# Reading a minibinder's interface with a MoxR family ATPase

The surface covered by the binder has two parts: an exposed strand at the target's N-terminus, and a neighbouring helical face where hydrophobic side chains lie among arginines and lysines. The target is a MoxR family ATPase from Cyanophyceae, possibly a single domain of it. The 74-residue binder lays a three-stranded sheet and its second helix against this surface.

Target sequence: MTCKIKPLRSVDEKLLDYLLELVEQTRKHPDVLVGASPRAAVLWLQSSRARAWLKGRDYLIPDDLKSVAPNLLRHRLIIKPEAQLDGVKIDSIIANILKQITVPR

Starting binder: HNYMMLANVILEDGEYYLVVYEEEDGDPEITIKKVKEKDILKEYEKLVKEAKEKGADEDAIEDLKDVLQKIINQ

Predicted starting complex, target first:
Amino acid sequence: MTCKIKPLRSVDEKLLDYLLELVEQTRKHPDVLVGASPRAAVLWLQSSRARAWLKGRDYLIPDDLKSVAPNLLRHRLIIKPEAQLDGVKIDSIIANILKQITVPR
Amino acid sequence: HNYMMLANVILEDGEYYLVVYEEEDGDPEITIKKVKEKDILKEYEKLVKEAKEKGADEDAIEDLKDVLQKIINQ
């Protein structure tokens, strides 16, 4: 099954701010050497729109962003060498960032 | 002529979906394709080839290849 959608609908400003805060935290996290790029941010948003569509919605909710984040970020963040030697795992970093940032109301 | 392709796989309700974001001359489109987990690697290989054929810049192609390599290394 293949579906095509046009991402022309505006995104709620509070949700866009939430996404941008999450992206910034990937860049600021003490164990992260290379955080999410602008390409990663675009893909994060568009993957979330795809999830909303799969759930029967034409609008985003915070769970859309949170649900797609692990698979997206796992391939795009680079952990600092010292953190790797200490046994820090990328999935733990992603989970901490998602837990840390307040979901918009 | 400007063309960009980004791709991700999402897991929703036990099903895998290939999400492809394309932008041609500023005109965006999202393709959502239900895929089997065993076919994800093959789907990414097709996307790399398609991006090259459509003239994506080298940075976009390298981004796809980097994701493909990380999938292989899992």
């Amino acid at each position: 099954m293949t579906c095509k959608i046009k991402p022309l609908r505006s995104v709620d400003e509070k949700l866009l701010d939430y996404l941008l805060e999450l992206v910034e935290q990937t860049r600021k996290h003490p164990d992260v050497l290379v955080g999410a790029s602008p390409r990663a941010a675009v893909l994060w948003l568009q993957s979330s729109r795809a999830r909303a569509w799969l759930k029967g919605r034409d609008y985003l909710i915070p769970d859309d962003l949170k649900s797609v984040a692990p698979n997206l970020l796992r391939h795009r963040l680079i952990i600092k060498p010292e953190a790797q030697l200490d046994g820090v795992k990328i999935d733990s970093i992603i989970a901490n960032i998602l837990k840390q940032i307040t979901v918009p109301r | 002529h400007n063309y960009m392709m980004l791709a991700n796989v999402i897991l929703e309700d036990g099903e895998y979906y290939l999400v492809v974001y394309e932008e041609e001359d500023g005109d965006p489109e999202i393709t959502i394709k239900k895929v089997k987990e065993k076919d994800i690697l093959k789907e990414y290989e097709k996307l790399v080839k398609e991006a090259k054929e459509k003239g994506a810049d080298e940075d976009a192609i390298e981004d796809l290849k980097d994701v493909l390599q990380k999938i292989i290394n899992q």

All structures, and all effects on binding, come from computational prediction rather than measurement. Each step makes several binder substitutions at once in the incumbent, the best design so far, so no single substitution can take sure credit or blame.

## The sheet against the helical face

Step 1 is Asn8→Leu + Tyr21→Leu + Pro28→Tyr + Gln74→Asn. Asn8 hydrogen-bonds to target Ser47, Tyr21 rests on target Val42 and Gln46, and Pro28's backbone bonds to target Lys6. Gln74 only grazes the target.

Predicted affinity falls sharply. Both hydrogen bonds disappear, and Leu21 misses target Val42. Leucine has no polar side-chain group to offer a serine, which probably contributes.

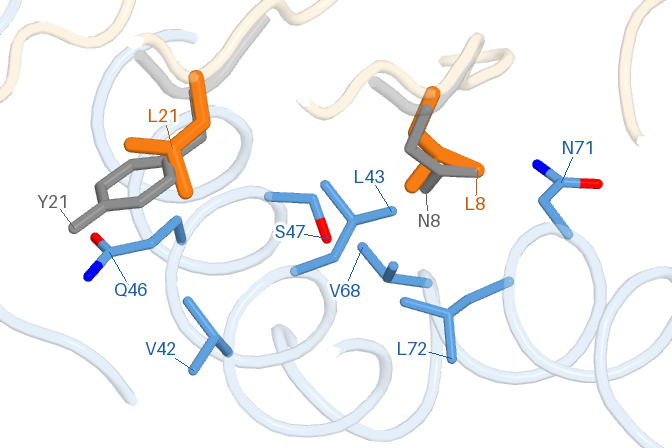
Asn8→Leu and Tyr21→Leu near target Val42, Leu43, Gln46 and Ser47, with old side chains gray, new ones orange and target residues blue. Here and below, any dashes link polar atoms that lie close in one sampled model; the description keeps to bonds found in a majority of the models.

Step 2 applies Leu6→Met + Tyr21→Phe + Ala60→Gly + Asp63→Glu to the starting design. Leu6 lies against target Arg39, Val42 and Leu43, beside Tyr21. Ala60 brushes target Arg39, and Asp63 forms a salt bridge with target Arg76.

Predicted affinity rises, and this becomes the incumbent. Met6 and Phe21 keep the old packing, while the longer Glu63 reaches both arginines. The backbones of binder Met5 and Ala7 now bond to target Arg39 and Arg76, respectively, and binder Thr31 bonds to target Lys4. Better engagement of the arginines plausibly explains the gain.

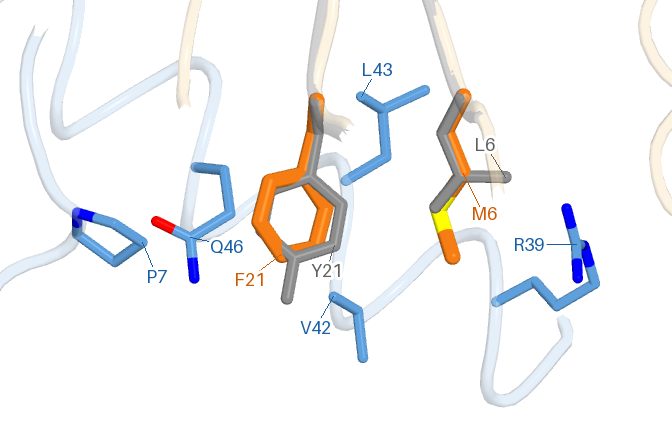
Leu6→Met and Tyr21→Phe beside target Arg39, Val42, Leu43 and Gln46.

Step 3 makes Glu12→Gln + Glu29→Phe + Lys33→Leu + Asp57→Ala. Glu12 pairs with target Arg51 and Lys55, Glu29 with target Lys4, and Asp57 with target Arg39. Lys33 hardly makes contact.

The result is a large fall in predicted affinity. Gln12 can still hydrogen-bond to target Arg51, but all those salt bridges are gone. Removing three acids probably costs dearly on so basic a surface.

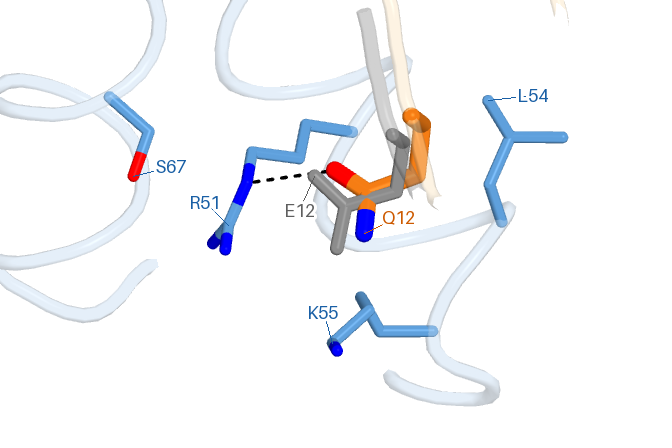
Glu12→Gln near target Arg51, Leu54 and Lys55.

In step 4, Glu12→Ala + Glu29→Arg + Asp57→Val + Lys70→Leu replaces the same acids, along with a lysine that bonds to the backbone of target His75.

Predicted affinity falls steeply, and no reliable binding arrangement emerges. New contacts cannot be read, though an arginine facing target Lys4 would be expected to repel it.

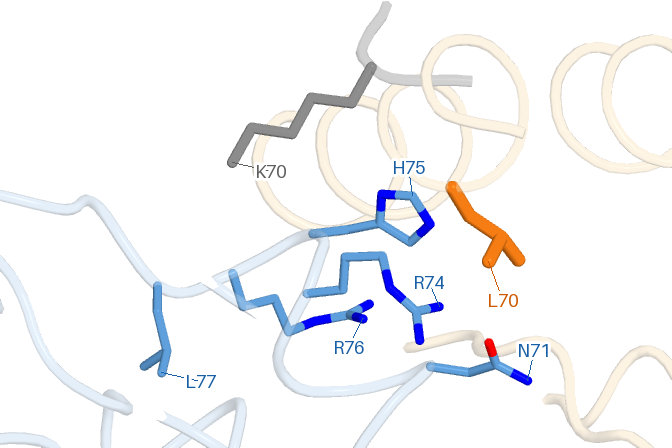
Lys70→Leu, overlaid on the incumbent's pose, near target Arg74, His75 and Arg76.

## The paired strands and their neighbours

Step 5 combines Ala7→Ile + Pro28→Leu + Glu29→Gln + Ile32→Val. Ala7 and Pro28 make backbone bonds to the target, and Glu29 pairs with target Lys4. Ile32, on the binder strand that joins the target's strand, nestles against target Ile5, Ala50 and Trp53.

Here predicted affinity falls a long way. The two backbone bonds and the salt bridge vanish. Val32 preserves the strand pairing but loses target Trp53, perhaps for want of one carbon.

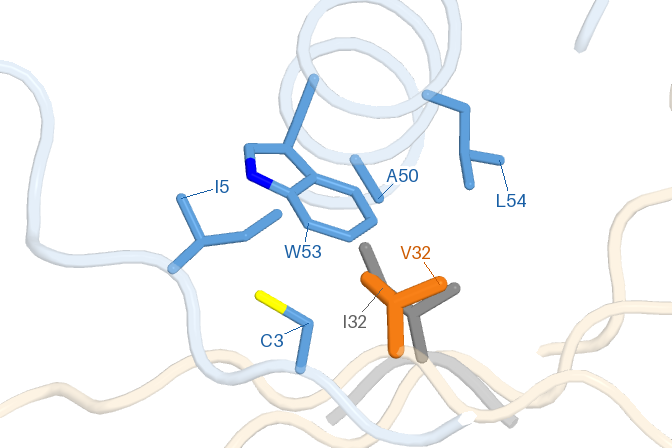
Ile32→Val among target Ile5, Ala50, Trp53 and Leu54.

Step 6 introduces Asn8→Tyr + Tyr17→Phe + Ile30→Arg + Lys70→Thr. Asn8 bonds to target Ser47, Tyr17 touches target Leu54, and Lys70 meets target His75. Ile30 pairs with target Ile5 and sits among target Pro7, Gln46 and Arg49.

Predicted affinity falls heavily, leaving the binder's placement uncertain. One suspect is Arg30, which would put a positive charge into a packed site beside a target arginine.

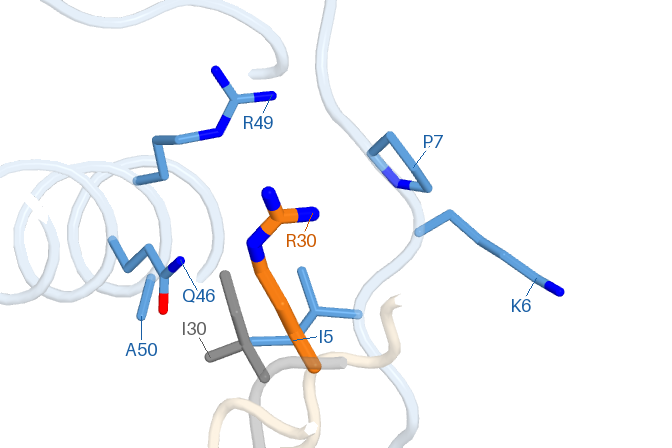
Ile30→Arg near target Ile5, Pro7, Gln46 and Arg49.

Step 7 brings Ile10→Tyr + Leu11→Thr + Glu29→Gln + Ile32→Phe. Ile10 contacts target Arg51 and Val68, and Leu11 skims target Asn71. Glu29 and Ile32 hold target Lys4 and Trp53, respectively.

A large fall in predicted affinity follows. Tyr10 and Thr11 gain hydrogen bonds, but binder Asn8 loses its bond to target Ser47, Gln29 has no salt bridge, and Phe32 loses target Ile5 and Trp53. Shape seems to matter more than bulk at position 32.

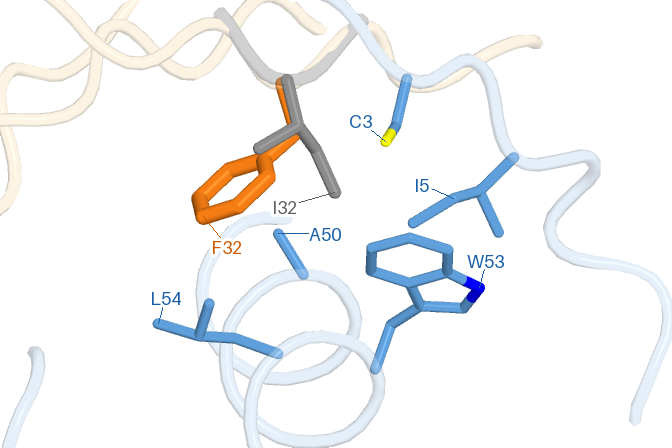
Ile32→Phe among target Ile5, Ala50, Trp53 and Leu54.

Step 8 is Ala7→Asp + Pro28→Lys + Lys34→Arg + Val67→Thr. The backbones of the first three bond to target Arg76, Lys6 and Met1, respectively, and Val67 leans on target His75.

Predicted affinity falls sharply, without a trustworthy model of the complex. Losing proline's rigidity may disturb the paired strand, but there are no contacts to confirm it.

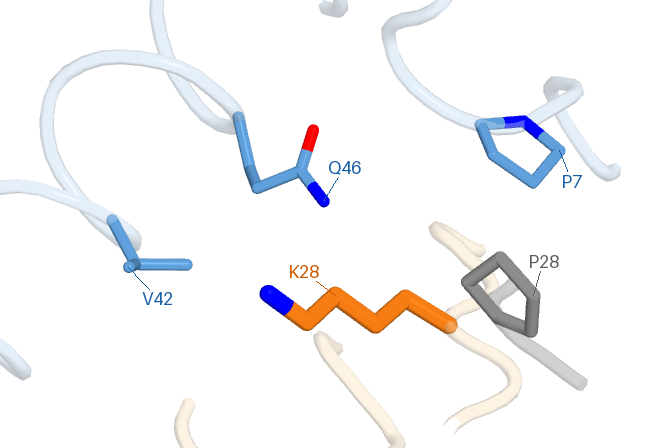
Pro28→Lys near target Pro7, Val42 and Gln46.

Step 9 makes Met6→Leu + Pro28→Val + Glu29→Asp + Thr31→Asp. Met6 covers target Arg39, Val42 and Leu43, Pro28 meets target Lys6 and Pro7, and both Glu29 and Thr31 engage target Lys4.

Predicted affinity falls far below the incumbent's. Leu6 keeps its partners and Asp29 its salt bridge, but Val28 makes no lasting contact. Binder Asp27 and Ile30 lose target Lys6 and Pro7, suggesting that this end of the strand loosens.

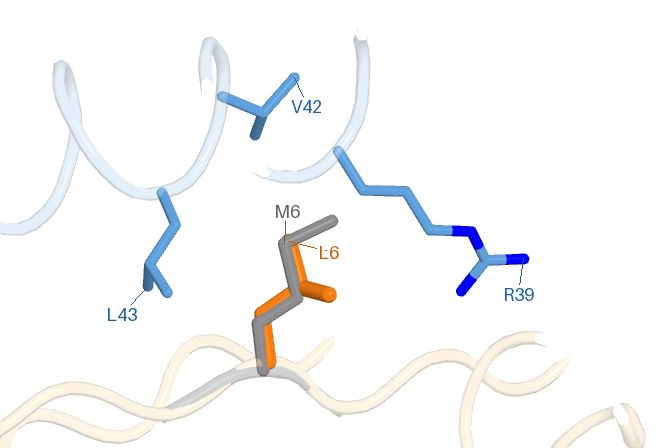
Met6→Leu against target Arg39, Val42 and Leu43.

Step 10 tries Ala7→Ser + Glu29→Met + Ile32→Asn + Gly60→Lys. Ala7 bonds to target Arg76, Glu29 pairs with target Lys4, Ile32 fills its hydrophobic site, and Gly60 lies near target Arg39.

The fall in predicted affinity is large. The bond and salt bridge go, and Lys60 presses against the like-charged arginine. Asn32 loses target Ile5, Ala50 and Trp53, probably because an amide suits their nonpolar surfaces poorly.

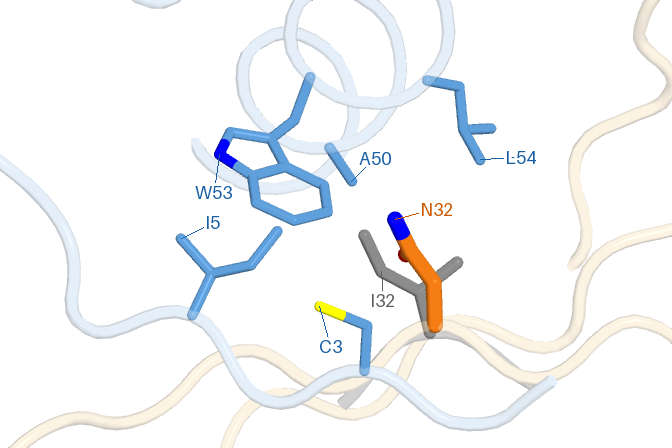
Ile32→Asn near target Ile5, Ala50, Trp53 and Leu54.

## The basic patches and the first strand

Step 11 is Glu12→Asp + Tyr17→Trp + Asp27→Glu + Pro28→Ala. Glu12 bridges target Arg51 and Lys55, Tyr17 touches target Leu54, and Asp27 and Pro28 both hold target Lys6.

Predicted affinity falls, though less severely. Asp12 retains both salt bridges and Trp17 retains its packing, which may limit the damage. Both links to target Lys6 are lost, so conserving charge at position 27 does not ensure contact.

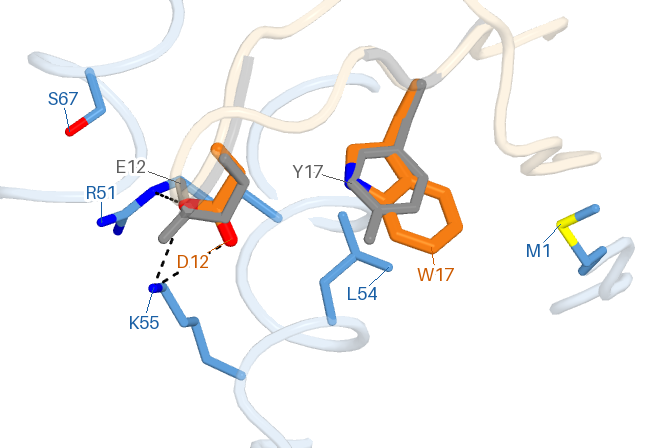
Glu12→Asp and Tyr17→Trp near target Arg51, Leu54 and Lys55.

Step 12 combines Met6→Arg + Ile10→Met + Leu11→Phe + Glu29→Ala. Met6 packs beside target Arg39, Ile10 touches target Arg51 and Val68, Leu11 is peripheral, and Glu29 pairs with target Lys4.

Predicted affinity falls steeply. Arg6 sits close to target Arg39 and loses target Val42, Met10 trades target Val68 for Ala50 and Leu54, and Ala29 cannot form a salt bridge. Poorer charge matching is a likely cause.

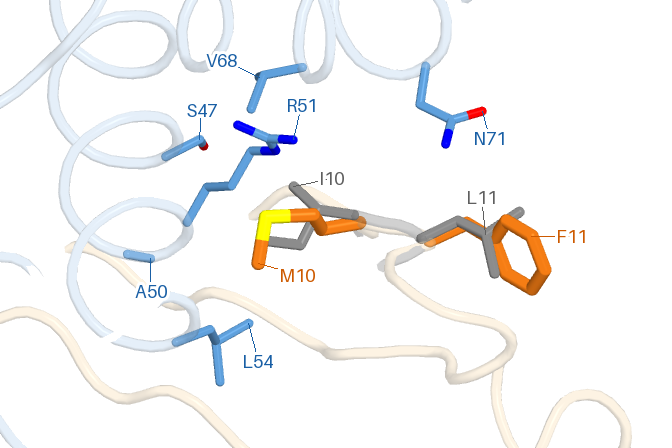
Ile10→Met and Leu11→Phe near target Ala50, Arg51, Leu54, Val68 and Asn71.

In step 13, Leu11→Glu + Thr31→Asp + Gly60→Asp + Glu63→Asp changes two marginal residues, the threonine bonded to target Lys4, and the glutamate spanning target Arg39 and Arg76.

Predicted affinity falls a long way. Asp60 gains a salt bridge to target Arg39, but binder Asp57 and Asp63 lack theirs, and the backbone bonds from binder Met5 and Ala7 disappear. An acid's placement apparently matters more than total negative charge.

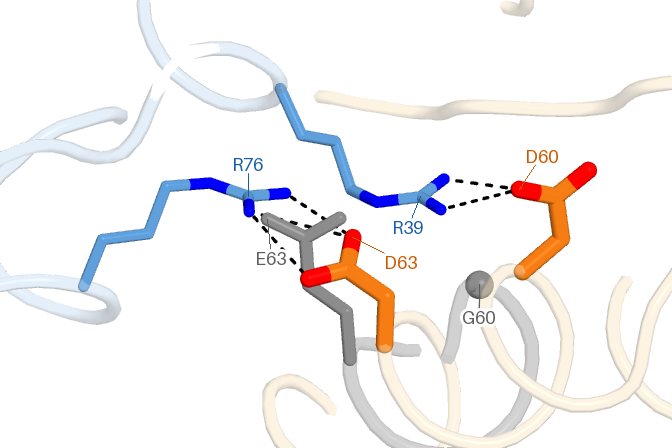
Glu63→Asp and Gly60→Asp beside target Arg39 and Arg76.

Step 14 makes Ala7→Ser + Ile10→Val + Phe21→Tyr + Lys33→Gln. Ala7 bonds to target Arg76, Ile10 contacts target Arg51 and Val68, Phe21 covers target Val42 and Gln46, and Lys33 is marginal.

There is a large fall in predicted affinity. Tyr21 packs as before, but Ser7 loses the backbone bond and Val10 both partners. Valine is probably too short here.

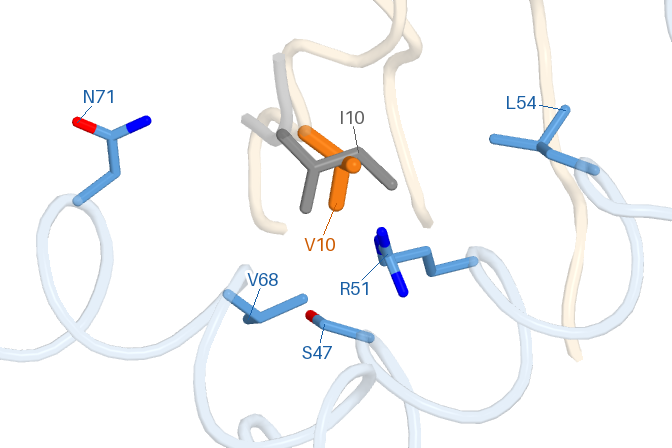
Ile10→Val near target Ser47, Arg51 and Val68.

Step 15 is Met4→Asp + Phe21→Tyr + Leu41→Ala + Lys52→Glu. Met4 just brushes target Arg39, and Phe21 rests on target Val42 and Gln46. Leu41 and Lys52, in the binder's first helix, have no regular target partner.

Predicted affinity rises, giving a new incumbent. Asp4 forms a salt bridge with target Arg39, while Tyr21 keeps the ring's contacts. The new charge pair is the most visible explanation, although the helix substitutions could contribute indirectly.

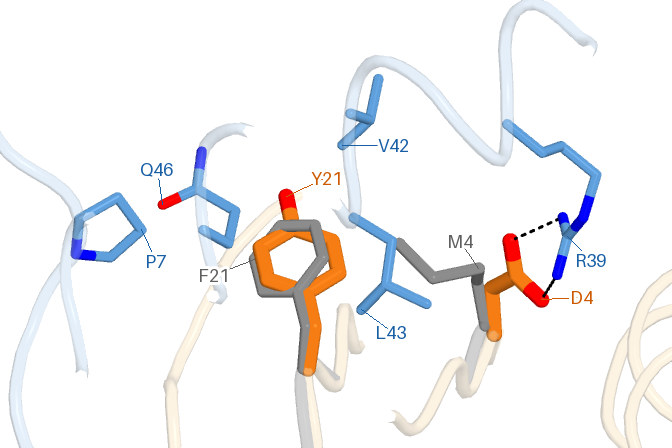
Phe21→Tyr and Met4→Asp near target Arg39, Val42 and Gln46.

Step 16 applies Met6→Leu + Ala56→Gly + Gly60→Glu + Glu63→Lys to this incumbent. Met6 covers target Arg39, Val42 and Leu43, and Glu63 bridges both arginines. Ala56 and Gly60 make little or no contact.

Predicted affinity falls sharply. Glu60 pairs with target Arg76, but Lys63 brings positive charge beside that same arginine, and Leu6 loses target Val42. The nearby acid seems unable to compensate for the charge reversal.

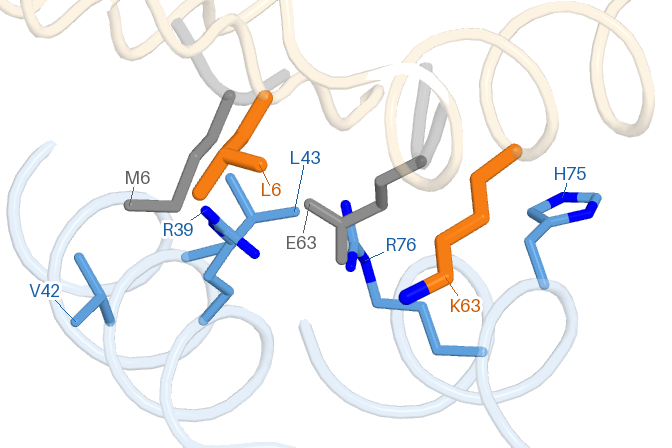
Met6→Leu and Glu63→Lys near target Arg39, Val42, Leu43 and Arg76.

Step 17 introduces Met6→Tyr + Ile10→Phe + Val19→Leu + Glu63→Gln. Met6 and Ile10 pack against the helical face, Val19 touches target Ala50, and Glu63 pairs with target Arg39 and Arg76.

Predicted affinity falls. Tyr6 keeps its partners, Phe10 spreads over more surface, and Leu19 shifts to target Gln46 and Ser47. Gln63, however, forms neither salt bridge, and the binder's links to target Lys6 disappear. Extra packing apparently does not repay those losses.

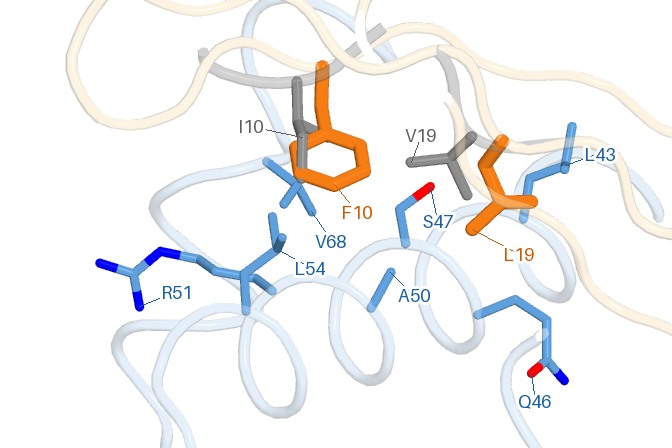
Ile10→Phe and Val19→Leu near target Gln46, Ser47, Ala50, Arg51 and Val68.

## What the surface asks of a binder

The best design overall comes from step 15. Its interface is modelled with confidence, and its predicted affinity is far above the starting design's. It carries Met4→Asp + Leu6→Met + Leu41→Ala + Lys52→Glu + Ala60→Gly + Asp63→Glu, with position 21 back to tyrosine.

Final binder: HNYDMMANVILEDGEYYLVVYEEEDGDPEITIKKVKEKDIAKEYEKLVKEAEEKGADEDGIEELKDVLQKIINQ

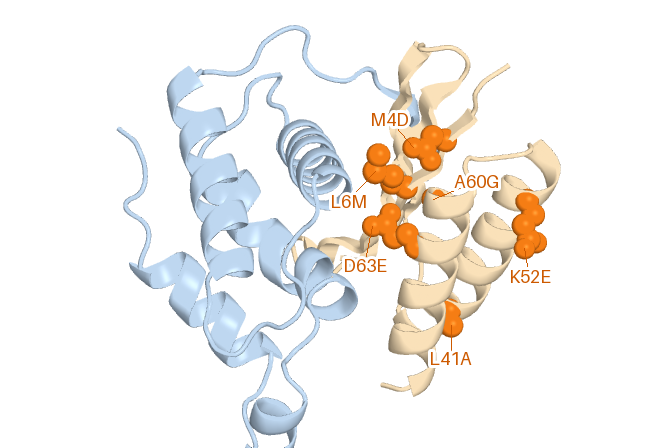
The final complex, with the target pale blue, the binder pale orange and side chains that differ from the start as orange spheres.

The predictions favor a binder strand paired with the target's N-terminal strand, with Pro28 near one end and isoleucines at 30 and 32 packed against target Ile5 and the helical face. Across the binder's sheet, they favor Met6 over target Val42 and Leu43, a small Ala7, Asn8 bonded to target Ser47, Ile10 reaching target Val68, and an aromatic ring at 21. Binder Val67 and Lys70 cover target His75.

Around this core, they favor well-placed binder acids: Asp4 at target Arg39, Glu63 between target Arg39 and Arg76, Glu12 at target Arg51 and Lys55, Asp27 at target Lys6, and Glu29 at target Lys4. With the caution that substitutions always come in groups, the predictions argue against neutralizing these acids, adding positive charge beside the target's arginines, replacing the proline, or reshaping the isoleucines.